The binder covered a largely helical surface of an anti-sigma-factor antagonist from Kosmotoga, where a patch of nonpolar side chains lay beside a cluster of charged ones. It was a nanobody, and met this surface with its three CDR loops and part of its framework.

Target sequence: MIKELVIDQDRFTASSCSELLSTIEKLTDFDILALNMKNVQLIDSSGVATLLILRRKLEFKGKRLVILSPTPNVKRVFMIMGINKVLEIVDNLSEVSDNREKK

Starting nanobody: QVKLQQSGGGLVQPGGSLRLSCAASESNSTFEMYGWYRQAPGNQRELVATIYGNDETEYADSVKGRFTISRDNAKNTVYLQMNNLEPGDTAVYYCNLWPFASYTPLEDYWGQGTQVTVSS

Co-folded model of the target and the binder:
């Protein structure tokens, strides 16, 4: 089951990240968290660190993180930093394999 | 480039204890995330414990209360203290490091693996 969470901030930085992690700790009944970043225009190194921490927290629960619809500017940062090699990034939910037998 | 050197595994009886060590050749302590993974034969690699850059720790449910991750920044070393070991803890254990994000492109590093065997 895919749970979509829309980031409604245009900047994803250290000051915005603790609230996100707290929100996600309360979510239940999903296998895949799709973090919709369509509104995010800027991400810094603290924002990238938050995504890696979030992936680790979900990994403890046997759950997947997918980054959904990053803007061109954010996608460019991801490509430069190599984030596309460590995070699953898609432009729409139809690209996400909802395959629990992927194990 | 960072090299991770592991030590401390071995054979132990059920109920016993072991301490694993993982020494990093260098570290930038402003953002680092260490983890311990394990892999038993025929199974997928499993995340067991993590220590985040702010020293917050997190554990898999199967090891909570028995395992403790810690680090010594002066030695660039992370540890996994494993108590009350069970046969199901038998695996090769790997340390993992995500270094400070100033490195581009971003990549993680893995230790060589340490066998832990719990048998009567």

Residues are numbered sequentially along each chain, without an antibody numbering scheme, and belong to the nanobody unless assigned to the target. All structures and effects came from computational prediction, and none was confirmed by experiment. Each mutant was built from and compared with the working design, the best sequence up to that point.

## Mutant 1: position 58

E58->R, in CDR2, was predicted to bind far more weakly. The glutamate had formed a salt bridge with target K57 and rested against target F60, although it also lay near the like-charged target E25. The mutant could not be placed reliably. Setting a positive charge beside the lysine probably cost more than removing the repulsion between acids could repay.

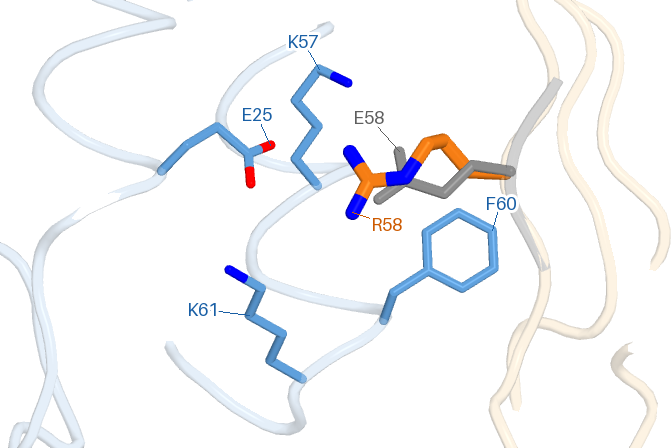
E58->R laid onto the earlier pose near target E25, K57, F60 and K61, with the old side chain gray, the new one orange and target residues blue. Dashes in these pictures mark polar contacts in a single prediction; the text follows the consensus of the predictions, so the two can differ.

## Mutant 2: positions 31, 34, 52 and 96

With F31->M/Y34->R/Y52->I/N96->S, spread over all three loops, predicted affinity fell sharply. F31 had touched target A49, while Y52 had lain across target I53 and R56. That arginine also hydrogen-bonded to N96 and grazed Y34, so three mutations disturbed its surroundings at once. No dependable complex emerged, and the loss could not be assigned to one change.

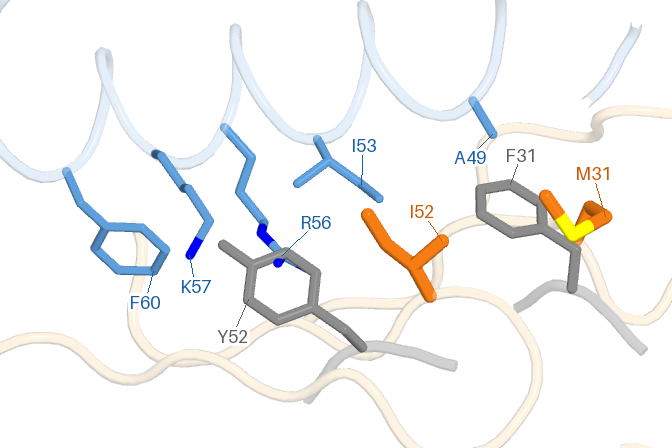
Y52->I and F31->M with target A49, I53, R56, K57 and F60.

## Mutant 3: positions 34, 35, 52 and 105

Y34->R/G35->Y/Y52->N/P105->I was predicted to be strongly deleterious. In CDR1, Y34 and G35 had sat at the edge of target R56, and in CDR3, P105 had brushed target I80 and M81. The new binding geometry was uncertain. Plausible liabilities included an added positive charge near the arginine, a ring where glycine had needed no room, and the loss of the Y52 aromatic face.

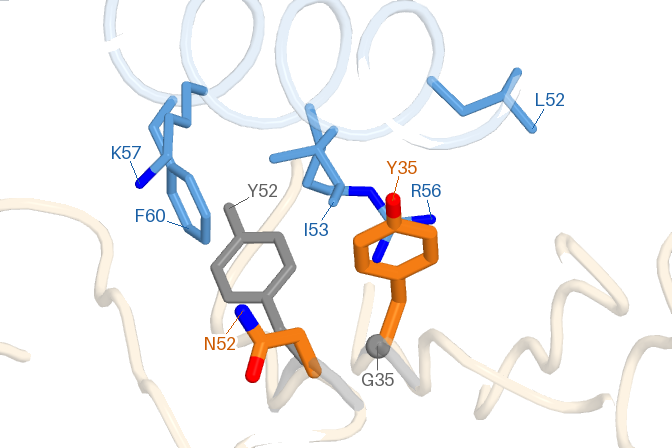
G35->Y and Y52->N superimposed on the earlier pose, with target L52, I53, R56, K57 and F60.

## Mutant 4: position 98

W98->V, in CDR3, was predicted to bind more tightly, and became the working design. Tryptophan had leaned on target V86, whereas valine only skimmed target L52 and R56. The gains appeared elsewhere: E32 reached target A49, and A101 settled against target V48 and A49. Removing the bulky indole seems to have let the loops sit more closely on the helix.

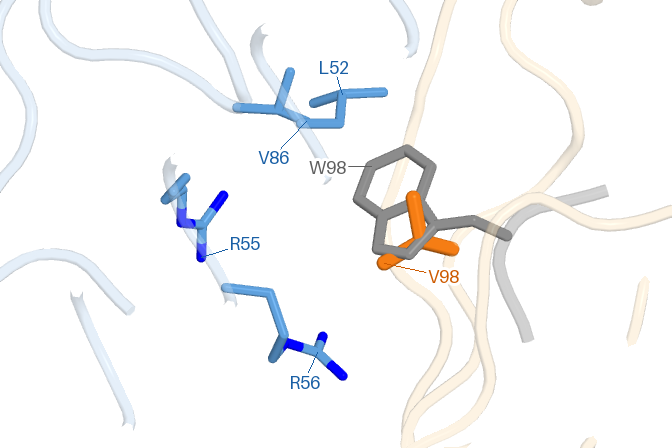
W98->V with target L52, R55, R56 and V86.

## Mutant 5: positions 52, 102, 104 and 108

Predicted binding was much weaker for Y52->P/S102->A/T104->L/D108->T, and its pose was unresolved. Besides the CDR2 tyrosine, it replaced three CDR3 residues: S102 at the fringe of target S45, T104 against target M81, and D108, which had paired with target R55. Proline could have distorted the CDR2 backbone as well as removing a ring, and threonine could not sustain the salt bridge.

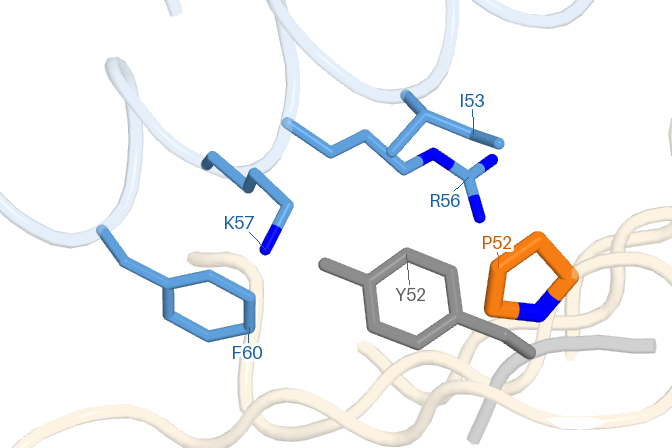
Y52->P with target I53, R56, K57 and F60.

## Mutant 6: position 106

L106->V, in CDR3, was predicted to be neutral and was not retained. Leucine had contacted target L52 and V86, and the shorter valine met target I83 instead. Both made the same backbone-to-backbone hydrogen bond with target M81. One nonpolar contact apparently substituted for the others while the main chain held its place.

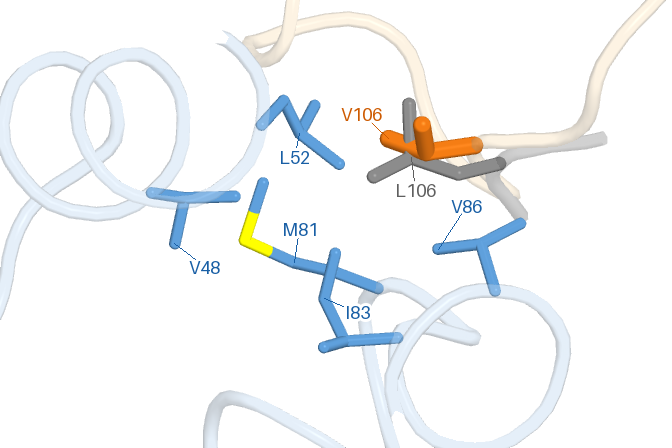
L106->V with target V48, L52, M81, I83 and V86.

## Mutant 7: positions 102, 104, 105 and 106

S102->T/T104->S/P105->F/L106->F, all in CDR3, left predicted affinity about where it was, so the working design stayed. F106 spread across target L52, M81, I83 and V86, and F105 met target K85. Y103 gained target D44 and V77, while Y37 hydrogen-bonded to target R56. T102 remained peripheral, but S104 loosened its hold on target M81, and the bridge from D108 to target R55 disappeared. Gains and losses may have cancelled.

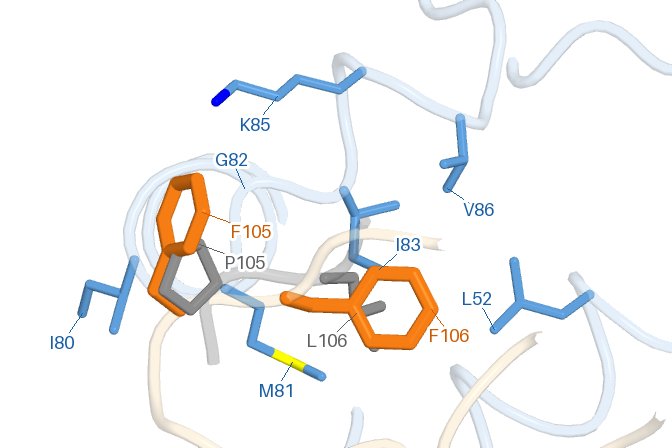
L106->F and P105->F with target L52, I80, M81, I83, K85 and V86.

## Mutant 8: positions 34, 58, 59 and 96

A large fall in predicted affinity followed Y34->F/E58->P/Y59->S/N96->Y, with no trustworthy placement on the target. Y34 and Y59 had made only glancing contact, with target R56 and F60 respectively. The likelier culprits were proline, which removed the CDR2 charge facing target K57, and tyrosine, which put a large ring where a small CDR3 amide had hydrogen-bonded to target R56.

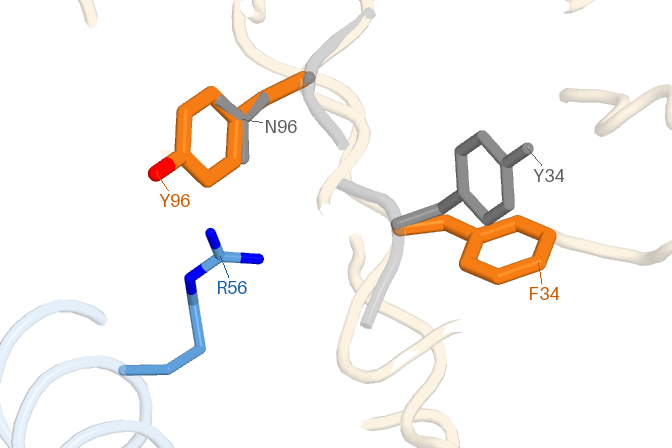
N96->Y and Y34->F laid onto the earlier pose beside target R56.

## Mutant 9: positions 32, 35, 101 and 106

E32->K/G35->R/A101->V/L106->I was predicted to bind far more weakly. The CDR3 mutations preserved nonpolar character, at sites where A101 had faced target S45, V48 and A49, and L106 had faced target L52 and V86. The CDR1 mutations were harsher, reversing a charge beside target A49 and replacing glycine with arginine near target R56. Repulsion and crowding there were reasonable suspects, though the modelled complex was too uncertain to confirm either.

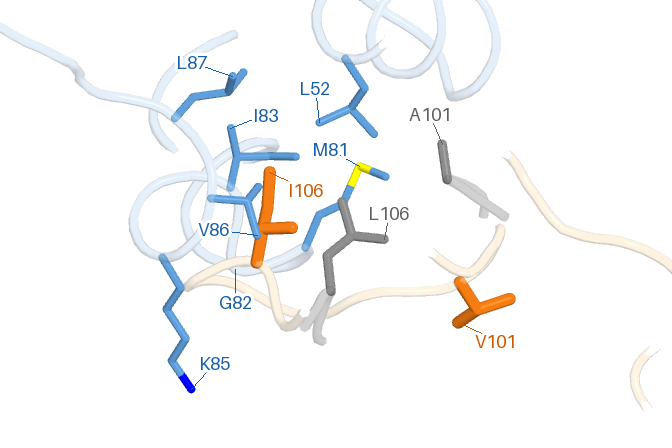
A101->V and L106->I superimposed on the earlier pose, with target L52, M81, I83, K85 and V86.

## Mutant 10: positions 33, 105, 106 and 108

For M33->D/P105->I/L106->Q/D108->K, predicted binding was also much weaker, and no clear binding mode remained. M33 in CDR1 had spanned target L52, I53 and R56, whereas P105 in CDR3 had only grazed target M81. Aspartate and glutamine placed polar groups at two hydrophobic contacts, where shedding water would probably be costly. Lysine also reversed the charge that had paired with target R55.

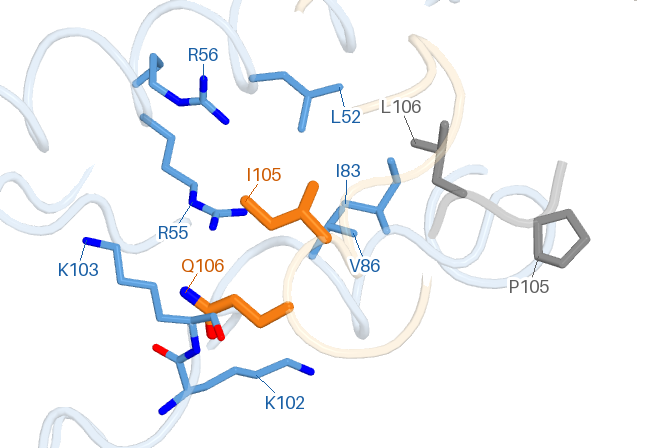
L106->Q and P105->I laid onto the earlier pose, with target L52, R55, R56, I83 and V86.

## Mutant 11: positions 58, 101, 104 and 108

E58->D/A101->V/T104->S/D108->E was predicted to be beneficial, and all four mutations entered the working design. In CDR2, D58 kept the salt bridge to target K57 and the contact with target F60. In CDR3, E108 still paired with target R55, V101 covered target S45, V48 and A49 as alanine had, and S104 touched target M81 more lightly than threonine. These nearly unchanged contacts did not explain the gain, although both acids were evidently tolerated at a different length.

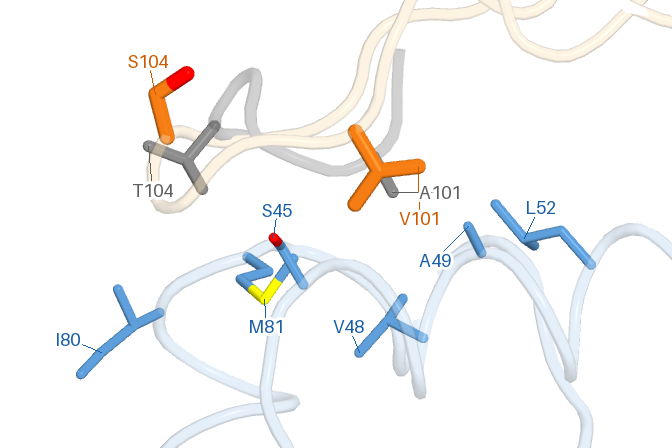
A101->V and T104->S with target S45, V48, A49, L52, I80 and M81.

## Mutant 12: position 106

In the new background, L106->V made no appreciable difference to predicted binding and was set aside. Leucine and valine both touched target L52 and I83, and both kept the main-chain hydrogen bond to target M81. The extra carbon of leucine appeared dispensable.

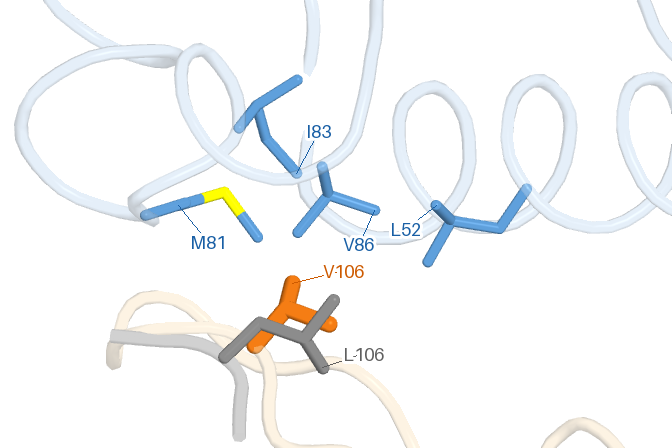
L106->V with target L52, M81, I83 and V86.

## Mutant 13: position 33

Predicted affinity fell with M33->I, in CDR1. Isoleucine retained target L52 and I53 but lost target R56. The two side chains are similar in volume and both nonpolar, so shape probably mattered: the long, flexible methionine could reach along the helix to all three residues, while the branched isoleucine stopped short.

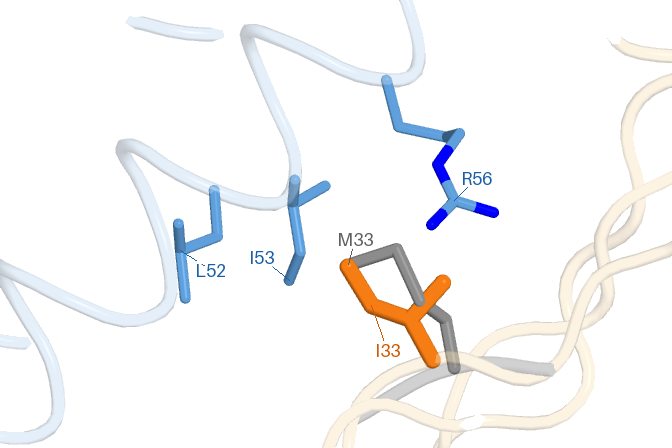
M33->I with target L52, I53 and R56.

## Mutant 14: positions 29, 56, 99 and 106

S29->F/E56->D/P99->A/L106->V was predicted to bind more tightly and became the working design. V106 now contacted target L52, M81, I83 and V86, adding a backbone hydrogen bond to target K85 alongside the one to target M81. F31 covered target A49, L52 and I53. Against this, D56 in CDR2 lost its salt bridge to target K57, E108 lost target R55, and V101 left target S45 and V48.

Positions 29 and 99 had no lasting target contact before or after, but might have reshaped CDR1 and CDR3. Since L106->V alone had been neutral, the gain seemed to require at least one of its companions.

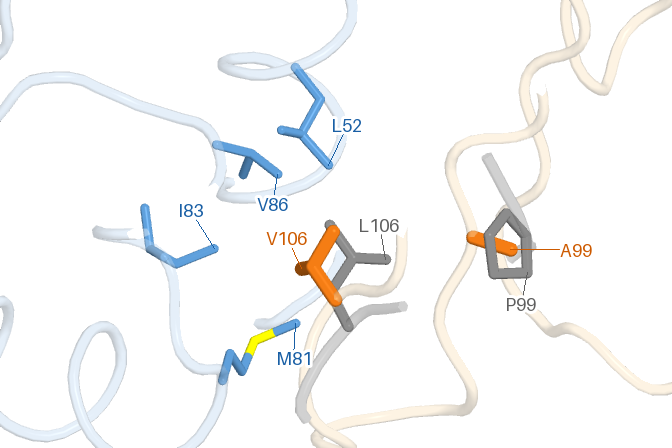
L106->V and P99->A with target L52, M81, I83 and V86.

## Mutant 15: positions 33, 100, 105 and 106

M33->L/F100->L/P105->D/V106->G was predicted to be deleterious. L33 kept target R56 but lost target L52 and I53, the converse of isoleucine. In CDR3, L100 held target L52 and M81 while exchanging target S45 and A49 for V48. G106 gave up valine's nonpolar contacts and both hydrogen bonds and, like D105, merely brushed target K85. Y103 also came away from target D44 and S45. Although V98 gained target L52, the hydrophobic patch was less well covered, which probably explained the decline.

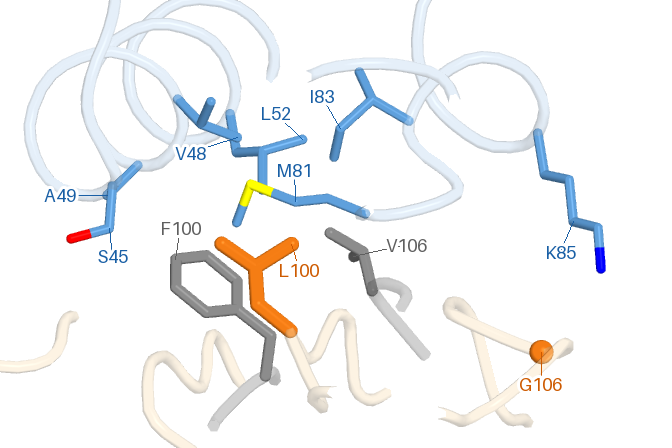
F100->L and V106->G with target S45, V48, A49, L52, M81, I83 and K85.

## Mutant 16: position 31

F31->I, in CDR1, was predicted to bind much more weakly. Phenylalanine had covered target A49, L52 and I53, of which isoleucine kept only A49. The damage extended into CDR3: Y103 lost its contact with target M81 and its hydrogen bond to the backbone of target S45, and V106 lost its hydrogen bond to target K85. The broad ring may have helped seat both loops.

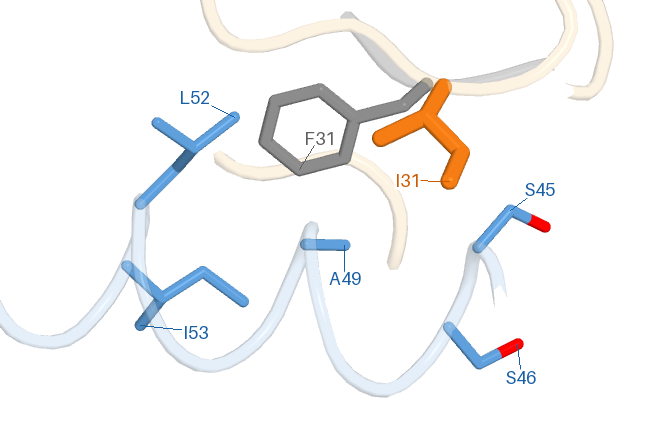
F31->I with target S45, S46, A49, L52 and I53.

## What the predictions favored

Mutant 14 was the best design overall, with a confidently modelled interface and predicted binding far stronger than at the start. It carried S29->F/E56->D/E58->D/W98->V/P99->A/A101->V/T104->S/L106->V/D108->E.

Final nanobody: QVKLQQSGGGLVQPGGSLRLSCAASESNFTFEMYGWYRQAPGNQRELVATIYGNDDTDYADSVKGRFTISRDNAKNTVYLQMNNLEPGDTAVYYCNLVAFVSYSPVEEYWGQGTQVTVSS

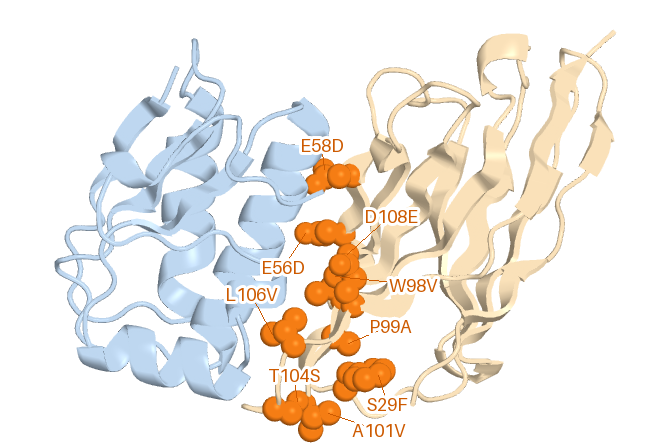
The final complex, with the target pale blue, the nanobody pale orange and side chains that differ from the start as orange spheres.

The predictions favored close nonpolar coverage of target A49, L52, I53, M81, I83 and V86. Single mutations supported an aromatic ring at position 31, a long flexible methionine at 33, and a small valine over tryptophan at 98. F100 and Y103 extended the coverage toward target S45. Position 106 accepted several hydrophobic side chains, each with the backbone bonded to target M81.

On the charged side, the favored design surrounded target R56 with hydrogen bonds from T50 and N96 and with contacts from Y52 and framework L47. Framework Y37 hydrogen-bonded to target E59, an acid at 58 paired with target K57, and E107 paired with target K85. The salt bridges from positions 56 and 108 appeared expendable.

The clearest things to avoid were arginine at 58 and isoleucine at 31 or 33. The predictions also disfavored replacing Y52 or N96, adding positive charge near target R56, and putting glycine or polar side chains on the hydrophobic patch, though those changes were tested only in combinations.